Engineer: The target is the RNA-binding protein KhpA from Lentisphaerota, and the binder is a nanobody; residues are numbered sequentially along each chain shown.
Target sequence: MQMFGKKDSSSAPAAAKSIDKKTPAGSADLENFVDYVVRALVDQPDAVRVEIEKLENSTLIKINCAKEDMGKVIGKNGKTIMAIRSLVSGAGGRLGQKFSVEVVE
Starting nanobody, the first incumbent: QVQLQESGGGLVQAGGSLRLSCAVSGITPSRYAMYWYRQAPGKQRELVAIIWSSGSTYYADSAKGRFTISRDNTKNTVYLQMDNLKPEDTAVYYCNAIAGADDYWGQGTQVTVSS

Here is the predicted structure of the unmutated complex.
């Protein structure tokens, strides 16, 4: 019998273990989500800093990036940052928590 | 608790100026980023300007060079000075702040720019 069947270690790296559907997303997952999206939007991803400010009943996710990239994160007419806020707020609602997102200087 | 109340809108001819005010209570506006947004009929709400607690500012392209966001900390009031107004600036203007992950909006003030 093939012991390897349980491992299915054919290797695939992170993609093979991509989703832990049994663990609901937490605040660290939302921080990582924001970090991922913002790094994908900017020209200087290594300057992106995402921090969390936890409050009694809410969490504020703060985005800092290179000054030249700020417009890319905000997006035309603010559409990009508002979309990020909506997604994070919705996911936070599933956790019973209030989340917001703000670009900081 | 937190209240944002806009004023100063009205009818103005193209090329004219208006100064909008946002009276803030329930939070200290100098400790938060304060925003101006606008929404024209049939369009999505769009960002106009940001003033951060540091006093640094950001402007959308449509506002840059014509609008100035500022704050008077002694009056807990945020301003939007709008110069060289164009018919495209016609919209309801909203003051906005995020405090404690809560998103606060005023009721808006109408600005109408006639040609």
């Amino acid at each position: 019998m093939q012991m390897f069947g349980k491992k299915d270690s054919s290797s695939a790296p992170a993609a093979a273990k991509s989703i832990d559907k049994k663990t609901p997303a937490g605040s660290a997952d939302l921080e990582n989500f924001v970090d991922y999206v913002v790094r994908a939007l900017v020209d200087q991803p290594d300057a992106v800093r995402v921090e969390i400010e936890k409050l009694e009943n809410s969490t504020l996710i703060k985005i800092n990036c290179a000054k030249e990239d700020m417009g890319k994160v905000i997006g035309k007419n603010g559409k990009t940052i508002m979309a990020i806020r909506s997604l994070v707020s919705g996911a936070g609602g599933r956790l019973g928590q209030k989340f917001s997102v703000e670009v900081v200087e | 608790q937190v209240q944002l109340q806009e004023s100063g809108g009205g009818l103005v001819q193209a090329g004219g100026s208006l100064r909008l005010s946002c009276a803030v209570s329930g939070i200290t506006p100098s400790r938060y980023a304060m925003y101006w947004y606008r929404q024209a009929p049939g369009k999505q709400r769009e960002l106009v300007a940001i003033i951060w607690s540091s006093g640094s500012t950001y402007y959308a392209d449509s506002a840059k060079g014509r609008f100035t966001i500022s704050r008077d900390n002694t009056k807990n009031t945020v301003y939007l000075q709008m110069d060289n107004l164009k018919p495209e600036d016609t919209a309801v203007y909203y003051c906005n702040a995020i405090a404690g992950a809560d998103d606060y909006w005023g009721q808006g003030t109408q600005v109408t720019v006639s040609s």
Every structure and outcome discussed here is computed rather than measured, so experiments could show something different. I would like to ask, if you don't mind, whether Ile98Ala, in CDR3, is bad news for the binding of the binder.

Analyst: No, it's predicted to be good news, and this mutant becomes the incumbent. Ile98 makes only light contact with the target's Leu60, Arg85, Ser100 and Val101. Ala98 forms a backbone hydrogen bond to target Ser100 and rests against target Glu102. The pose shifts: binder Tyr32 now bonds to Glu53 and covers Leu55 and Leu60, while Tyr35 lets go of Glu102 and Tyr58 leaves Gly71. A smaller side chain probably lets the loop settle closer.

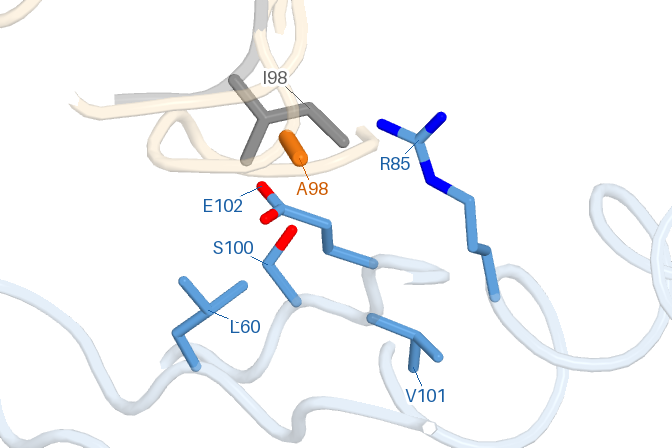
Close-up of Ile98Ala, with the old side chain in gray, the new one in orange and the target's Leu60, Arg85, Ser100, Val101 and Glu102 in blue. Throughout, dashed lines are the polar contacts of just the one model drawn; the description keeps to bonds found in a majority of the models.

Engineer: Next is a triple mutant: Tyr32Thr in CDR1, with Asp102Glu and Asp103Asn in CDR3. Is it likely to make the binder stickier toward the target?

Analyst: No, likely far less sticky, so the Ile98Ala mutant stays the incumbent. Tyr32 gives up its hydrogen bond to target Glu53 and its cover over Leu55 and Leu60; Thr32 merely grazes target Glu102. The acid at binder position 102 trades a salt bridge with Arg85 for one with Lys98, and position 103 swaps a hydrogen bond to Ser89 for one to Arg85. Framework Tyr37 also loses its bond to Arg85. Threonine is probably too small to replace the tyrosine ring, but three mutations came together and the blame can't be divided.

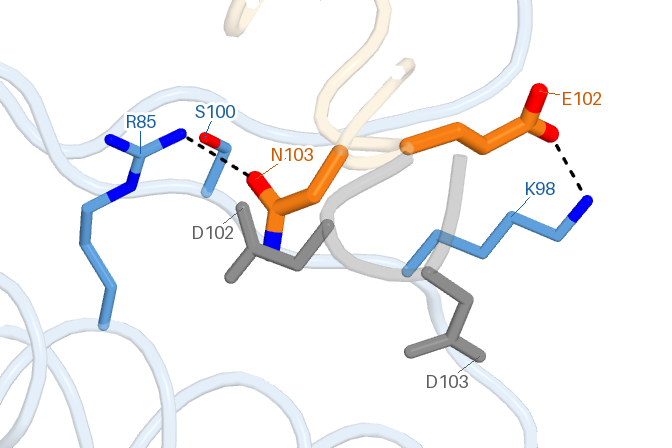
Close-up of Asp102Glu and Asp103Asn, with the old binder laid onto the new pose and the target's Arg85, Lys98 and Ser100 drawn.

Engineer: Keep Tyr32, then, and change only the two acids. Assess whether the Asp102Gly, Asp103Ser variant is likely to gain or lose affinity for the target.

Analyst: Likely to lose affinity, plainly though not drastically; the incumbent stands. Asp102 holds a salt bridge with target Arg85, whereas Gly102 only brushes Ser58, Phe99 and Ser100. Asp103's hydrogen bond to Ser89 disappears, and Ser103 finds no steady partner. Tyr35 gains contact with Arg85, evidently not enough to compensate. The likely reason is lost negative charge beside a basic target residue, though the pair doesn't show which mutation matters more.

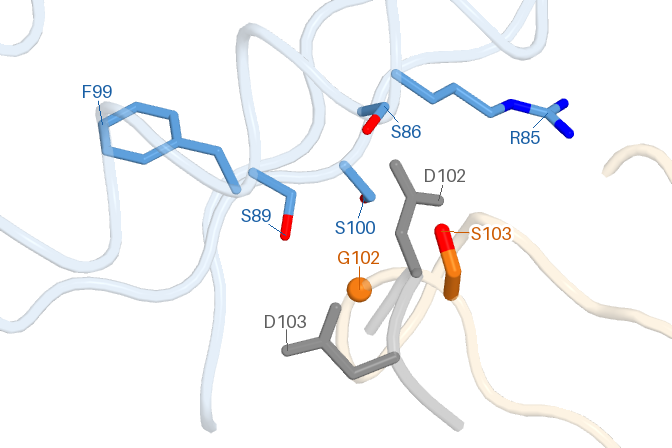
Close-up of Asp102Gly and Asp103Ser, with the target's Arg85, Ser86, Ser89, Phe99 and Ser100 drawn.

Engineer: Back to CDR1, with a single mutation. Could you please describe how the Tyr32Trp variant fares against the target compared with the incumbent?

Analyst: It fares much worse, by prediction, and is not carried forward. Tyr32 bonds to target Glu53 and covers Leu55 and Leu60; Trp32 lies against target Ser100 instead. The pose shifts with it. Tyr35 picks up Arg85, but Tyr37 loses its bond there, Leu47 loses its backbone pairing with Asn77, and Trp52 leaves Met70. The larger ring system probably doesn't fit where tyrosine sat. Here the mutation is alone, so the loss is its own.

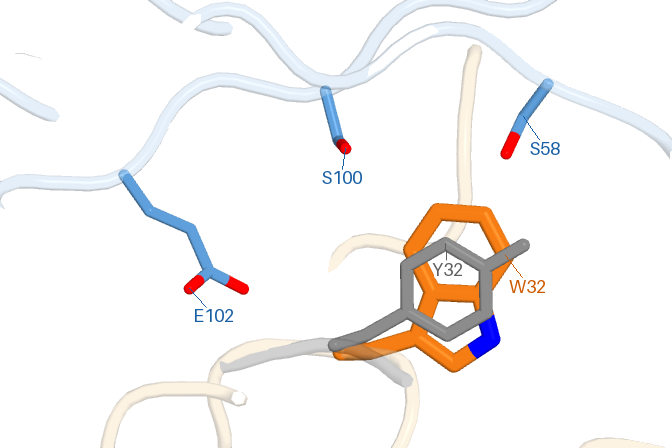
Close-up of Tyr32Trp, with the old binder laid onto the new pose and the target's Ser58, Ser100 and Glu102 drawn.

Engineer: Now two mutations in CDR2. Assume Trp52Phe and Ser56Thr were introduced. Is binding to the target predicted to drop?

Analyst: No, it's predicted to rise, and this double mutant is the new incumbent. Trp52 touches Met70, Val104 and Glu105, and its side chain bonds to the backbone of Val103. Phe52 drops that bond but keeps Met70 and Glu105 and adds contact with Val103. Thr56 retains serine's hydrogen bond to Glu105 and also lies against it, perhaps thanks to its extra methyl group. Nearby, Ile50 reaches Ile74 and Leu47 meets Asn77, while binder Asp102 loses its salt bridge with Arg85. The gain belongs to the pair.

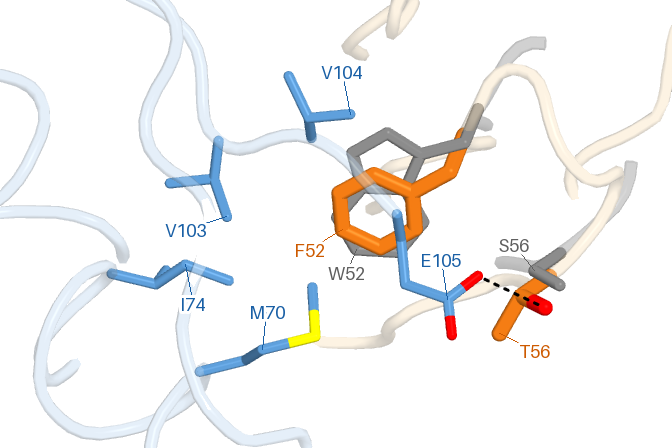
Close-up of Trp52Phe and Ser56Thr, with the target's Met70, Ile74, Val103, Val104 and Glu105 drawn.

Engineer: If you tried Tyr35Leu in CDR1, Phe52Leu in CDR2 and Asp103Gln in CDR3 together, what outcome for binding would you anticipate?

Analyst: A steep decline, as modelled; the incumbent is unchanged. Phe52 had been resting on Met70, Val103 and Glu105, while Tyr35 and Asp103 made only light contacts, both reaching Arg85. In the mutant, the model can't settle on how the partners meet, so there are no new contacts to read. Leucine is greasy but not aromatic, so losing two rings may matter, though no single mutation can be blamed.

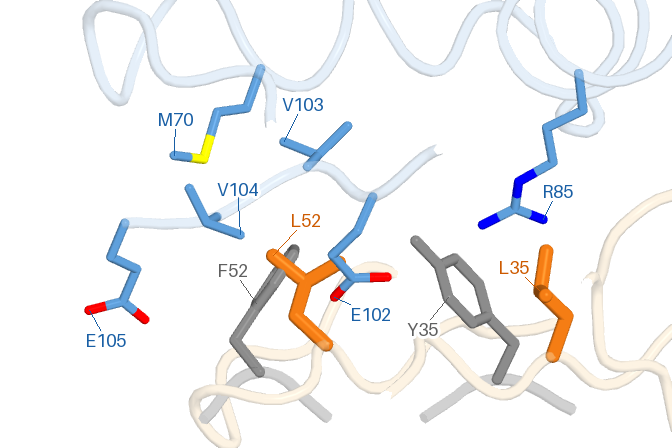
Close-up of Tyr35Leu and Phe52Leu, with the target's Met70, Arg85, Glu102, Val103, Val104 and Glu105 drawn.

Engineer: The next mutant combines Tyr58Met in CDR2 with Ala98Leu and Asp103Tyr in CDR3. I would like to ask whether that is bad news for the binding of the binder.

Analyst: Yes, it's predicted to be very bad news, and the incumbent remains. Yet the replacements find plenty to touch: Met58 reaches Met70 as well as Ile74, Leu98 meets Leu60, Ser100 and Glu102, and Tyr103 lies on Arg85 and Ser100 and bonds to the backbone of Val101. Against that, position 98 loses its backbone hydrogen bond to target Ser100, the pose shifts, and Tyr32 loses Glu53 and Leu60. Added bulk in CDR3 may be displacing the loop, but the contacts alone don't settle it.

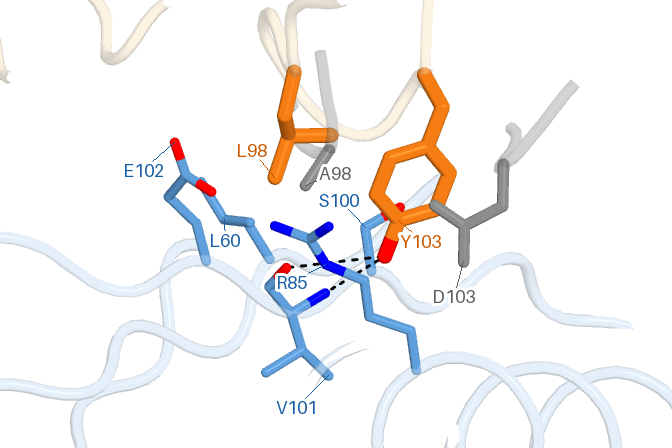
Close-up of Ala98Leu and Asp103Tyr, with the target's Leu60, Arg85, Ser100, Val101 and Glu102 drawn.

Engineer: Another triple, one mutation per loop: Arg31Ser, Tyr58Phe and Ala99His. Is it likely to make the binder stickier toward the target?

Analyst: Yes, likely stickier, and it takes over as the incumbent. Arg31 gives up a salt bridge with target Glu53, and Ser31 replaces it with nothing steady. Phe58, however, spreads over Met70, Gly71 and Ile74, where Tyr58 met only Ile74. His99 bonds to Ser58 and lies against Ser58 and Ser100, where alanine made slight contact. The pose shifts, and Tyr37 and Leu47 both now bond to Asn77. Tyr32 again loses Glu53 and Leu60, so those contacts seem dispensable in this pose. Phenylalanine's nonpolar ring probably suits the greasy patch, though the three mutations aren't separated.

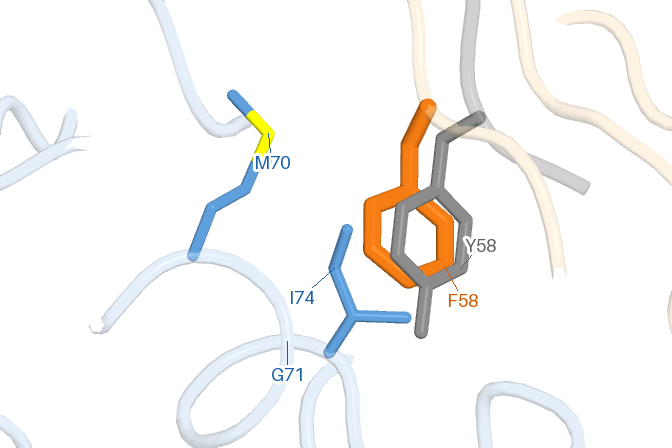
Close-up of Tyr58Phe, with the target's Met70, Gly71 and Ile74 drawn.

Engineer: Returning to CDR2, assess whether the Phe52His, Thr56Asp variant is likely to gain or lose affinity for the target.

Analyst: Likely to lose a great deal of affinity; the incumbent holds. Phe52 lies against Ile74, Glu102 and Val103, and Thr56 sits on Val104 and Glu105, its side chain bonding to the backbone of Glu105. The mutant yields no dependable binding arrangement. Placing an aspartate near the target's acidic Glu105 probably invites repulsion, but His52 arrived at the same time.

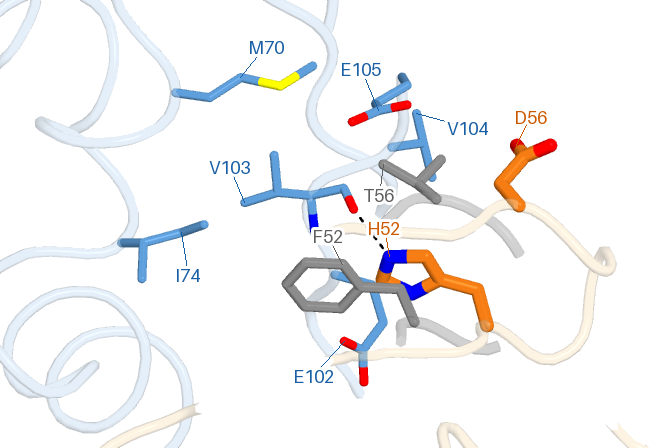
Close-up of Phe52His and Thr56Asp, with the target's Met70, Ile74, Glu102, Val103, Val104 and Glu105 drawn.

Engineer: Could you please describe how the Thr57Arg, Ala101Val, Asp102Gly variant fares against the target compared with the incumbent? The first is in CDR2, the others in CDR3.

Analyst: It is expected to fare much worse, and it is dropped. In the incumbent, binder Asp102 forms a salt bridge with Lys98; uncharged Gly102 cannot, which is a likely part of the loss. Ala101's backbone hydrogen bond to Ser89 gives way to simple contact from Val101, and Arg57 loses even threonine's light touch on Met70. Tyr37 and Leu47 also let go of Asn77. The shares of blame remain unknown.

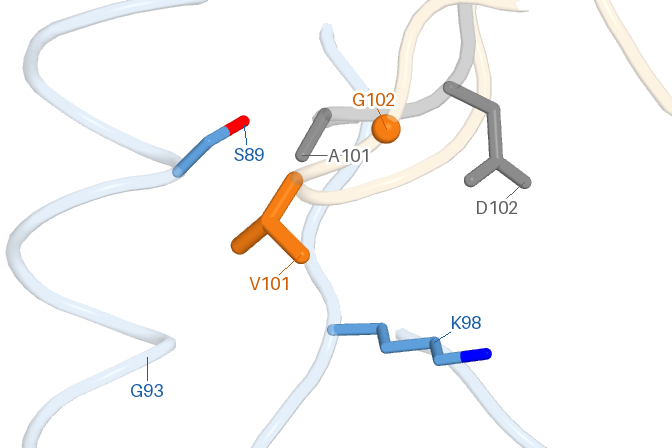
Close-up of Ala101Val and Asp102Gly, with the target's Ser89, Gly93 and Lys98 drawn.

Engineer: Assume Tyr32Arg in CDR1 and Phe52Lys in CDR2 were introduced. Is binding to the target predicted to drop?

Analyst: Yes, predicted to drop sharply, leaving the incumbent in place. Tyr32 now only skims target Glu102, but Phe52 is well engaged with Ile74, Glu102 and Val103. With both replaced, no reliable pose emerges. A charged lysine is probably a poor substitute for a ring facing isoleucine and valine, even with an acid close by, though Arg32 may contribute too.

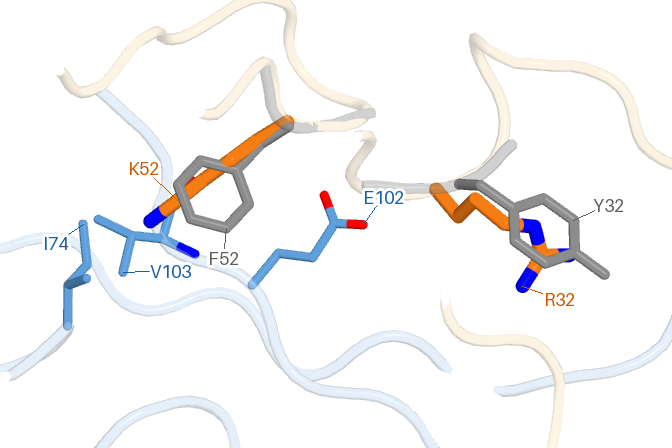
Close-up of Tyr32Arg and Phe52Lys, with the variant laid onto the earlier design's pose and the target's Ile74, Glu102 and Val103 drawn.

Engineer: A single CDR3 mutation now: if you tried Gly100Asp in the binder, what outcome for binding would you anticipate?

Analyst: A decline, predicted to be plain rather than large; the incumbent stays. Gly100 makes backbone hydrogen bonds to the target's Arg85 and Ser100. Asp100 keeps the first and loses the second, yet gains a salt bridge with Lys98, hydrogen bonds to Ser89 and the backbone of Phe99, and contact with Lys98 and Phe99. On paper that is a richer interface, so the contacts don't explain the result.

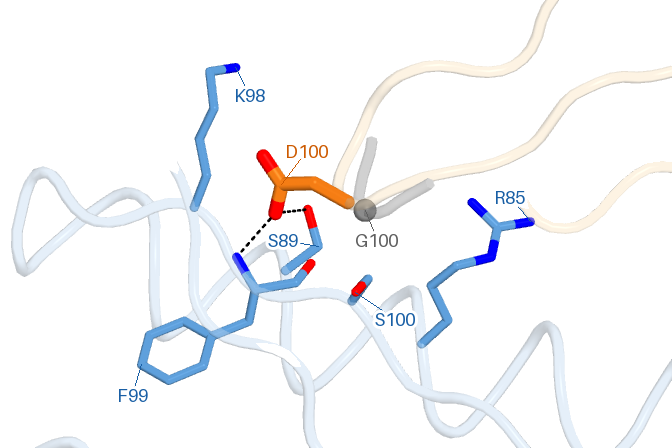
Close-up of Gly100Asp, with the target's Arg85, Ser89, Lys98, Phe99 and Ser100 drawn.

Engineer: I would like to ask whether Thr56Met in CDR2 with Asp102Asn in CDR3 is bad news for the binding of the binder.

Analyst: Yes, the prediction is very bad news, and the incumbent survives. Met56 touches Met70, Val103 and Glu105 but loses threonine's hydrogen bond to the backbone of Glu105. Asn102 has no steady partner: without a charge it can't keep the salt bridge to Lys98. His99 also loses Ser58 and Ser100. Asp103 gains a salt bridge with Arg85, which doesn't rescue the mutant. The two mutations can't be told apart.

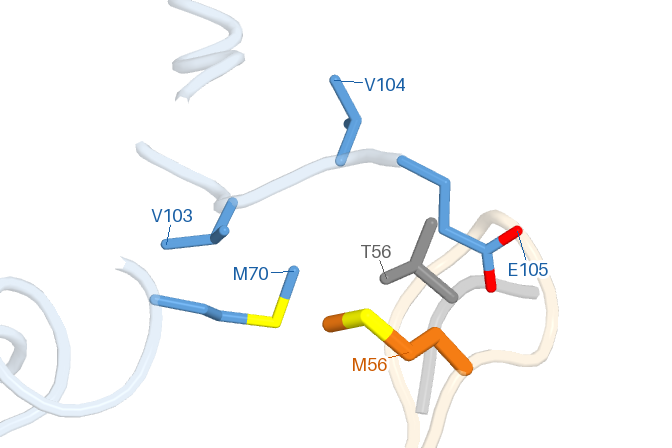
Close-up of Thr56Met, with the target's Met70, Val103, Val104 and Glu105 drawn.

Engineer: Is the Ala33Lys, Ser54Arg mutant, changed in CDR1 and CDR2, likely to make the binder stickier toward the target?

Analyst: No, likely far less sticky; the incumbent is kept. Ala33 makes a backbone hydrogen bond to target Glu102, and Ser54 lightly meets Glu102, Val103 and Val104. Two basic side chains near an acid might sound attractive, yet the model finds no trustworthy arrangement. Both are much larger than what they replace, so crowding is a plausible cause, shared in unknown proportion.

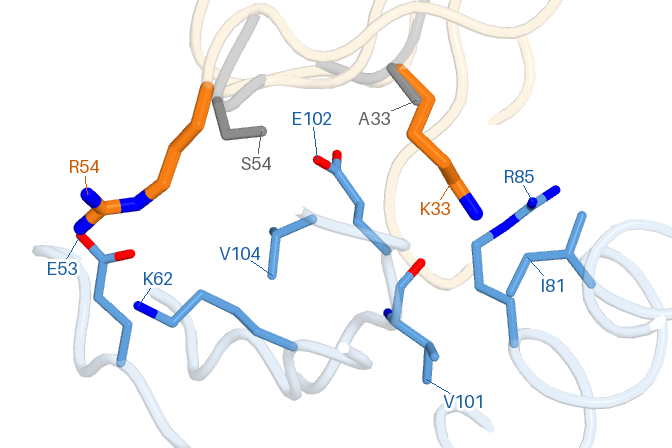
Close-up of Ala33Lys and Ser54Arg, with the variant laid onto the earlier design's pose and the target's Glu53, Lys62, Ile81, Arg85, Val101, Glu102 and Val104 drawn.

Engineer: Assess whether the Ser53Asn, Ser54Arg, Thr57Asn variant, all in CDR2, is likely to gain or lose affinity for the target.

Analyst: Likely to lose much of its affinity, so the incumbent stays. Ser53 bonds to target Glu102 through both backbone and side chain; Asn53 bonds to the backbone of Glu105 instead. Arg54 does engage Glu105, while Asn57 finds nothing steady. The pose shifts, Tyr37 and Leu47 lose their hydrogen bonds to Asn77, and Phe52 leaves Glu102. The bulkier side chains may be pushing CDR2 out of place, but none is tested alone.

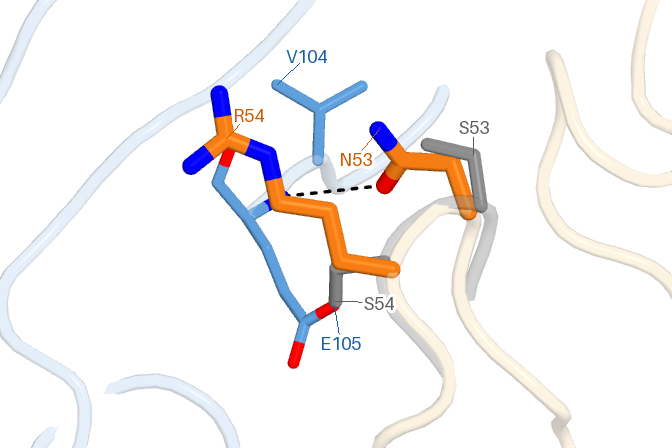
Close-up of Ser53Asn and Ser54Arg, with the old binder laid onto the new pose and the target's Val104 and Glu105 drawn.

Engineer: Could you please describe how the Tyr35Thr, Gly100Arg variant, changed in CDR1 and CDR3, fares against the target compared with the incumbent?

Analyst: Much worse, according to the model, and it is set aside. Tyr35 only lightly touches Ile81 and Arg85, while Gly100 supplies backbone hydrogen bonds to Arg85 and target Ser100. No convincing pose remains in the mutant. Arg100 would bring positive charge towards the target's own Arg85 and Lys98, a likely source of repulsion, though Thr35 may share the blame.

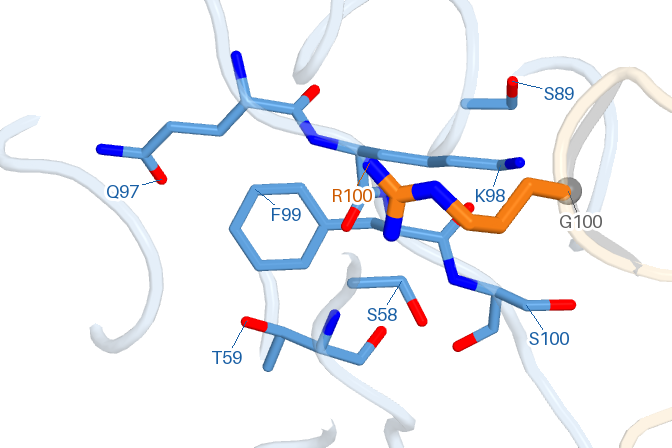
Close-up of Gly100Arg, with the variant laid onto the earlier design's pose and the target's Ser58, Thr59, Ser89, Gln97, Lys98, Phe99 and Ser100 drawn.

Engineer: Assume Tyr35Lys, Phe58Lys and Gly100Leu were introduced, one in each loop. Is binding to the target predicted to drop?

Analyst: Yes, predicted to drop heavily, and the incumbent is retained. Phe58 covers Met70, Gly71 and Ile74, and a charged lysine is probably ill suited to that nonpolar surface. Gly100's two backbone hydrogen bonds are also at stake, as are Tyr35's light contacts. The mutant again gives no pose firm enough to interpret, so the three effects stay tangled.

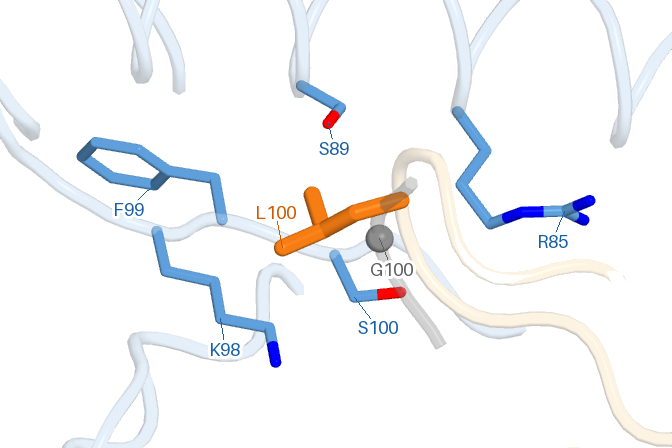
Close-up of Gly100Leu, with the variant laid onto the earlier design's pose and the target's Arg85, Ser89, Lys98, Phe99 and Ser100 drawn.

Engineer: Which design is the overall best, then?

Analyst: The Arg31Ser, Tyr58Phe, Ala99His mutant, which also carries Ile98Ala, Trp52Phe and Ser56Thr. It is predicted to bind far better than the starting nanobody, with a confidently modelled interface.
Final nanobody: QVQLQESGGGLVQAGGSLRLSCAVSGITPSSYAMYWYRQAPGKQRELVAIIFSSGTTFYADSAKGRFTISRDNTKNTVYLQMDNLKPEDTAVYYCNAAHGADDYWGQGTQVTVSS

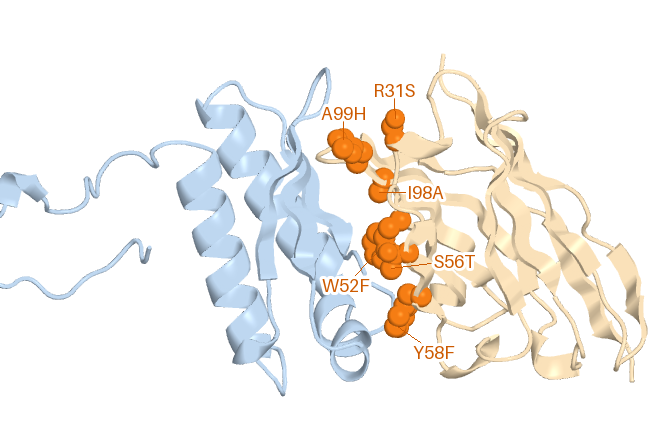
The whole final complex, with the target in pale blue, the binder in pale orange and the side chains that differ from the start as orange spheres.

Engineer: So what does this target want from a binder?

Analyst: The predictions favor aromatic, nonpolar side chains in CDR2. Phe52 and Phe58 cover the target's Met70, Ile74 and Val103; leucine, histidine or lysine at 52, and methionine or lysine at 58, appear only in losing combinations. Thr56 suits the edge by Val104 and Glu105, where aspartate and methionine both coincide with large losses. Small residues look safest at 33, 53 and 54.

In CDR3, the clearest lesson is Ala98 over isoleucine, tested alone. Gly100 is also best left alone: aspartate by itself is worse, and arginine and leucine fail in company. Asp102 offers a negative charge to the target's basic residues, finally Lys98, and every mutant that replaces it loses, though never in isolation. His99 arrives with a winning set, so its own value is unproven.

In CDR1, keep Tyr32, since tryptophan alone is far worse, and be wary of replacing Tyr35, though its mutations always had company. Framework Tyr37 and Leu47 are worth preserving for their bonds to Asn77. Above all, avoid bulk in the tight loops, charge against the greasy patch, and positive charge near Arg85 and Lys98. Extra contacts alone are no guarantee, as Gly100Asp shows.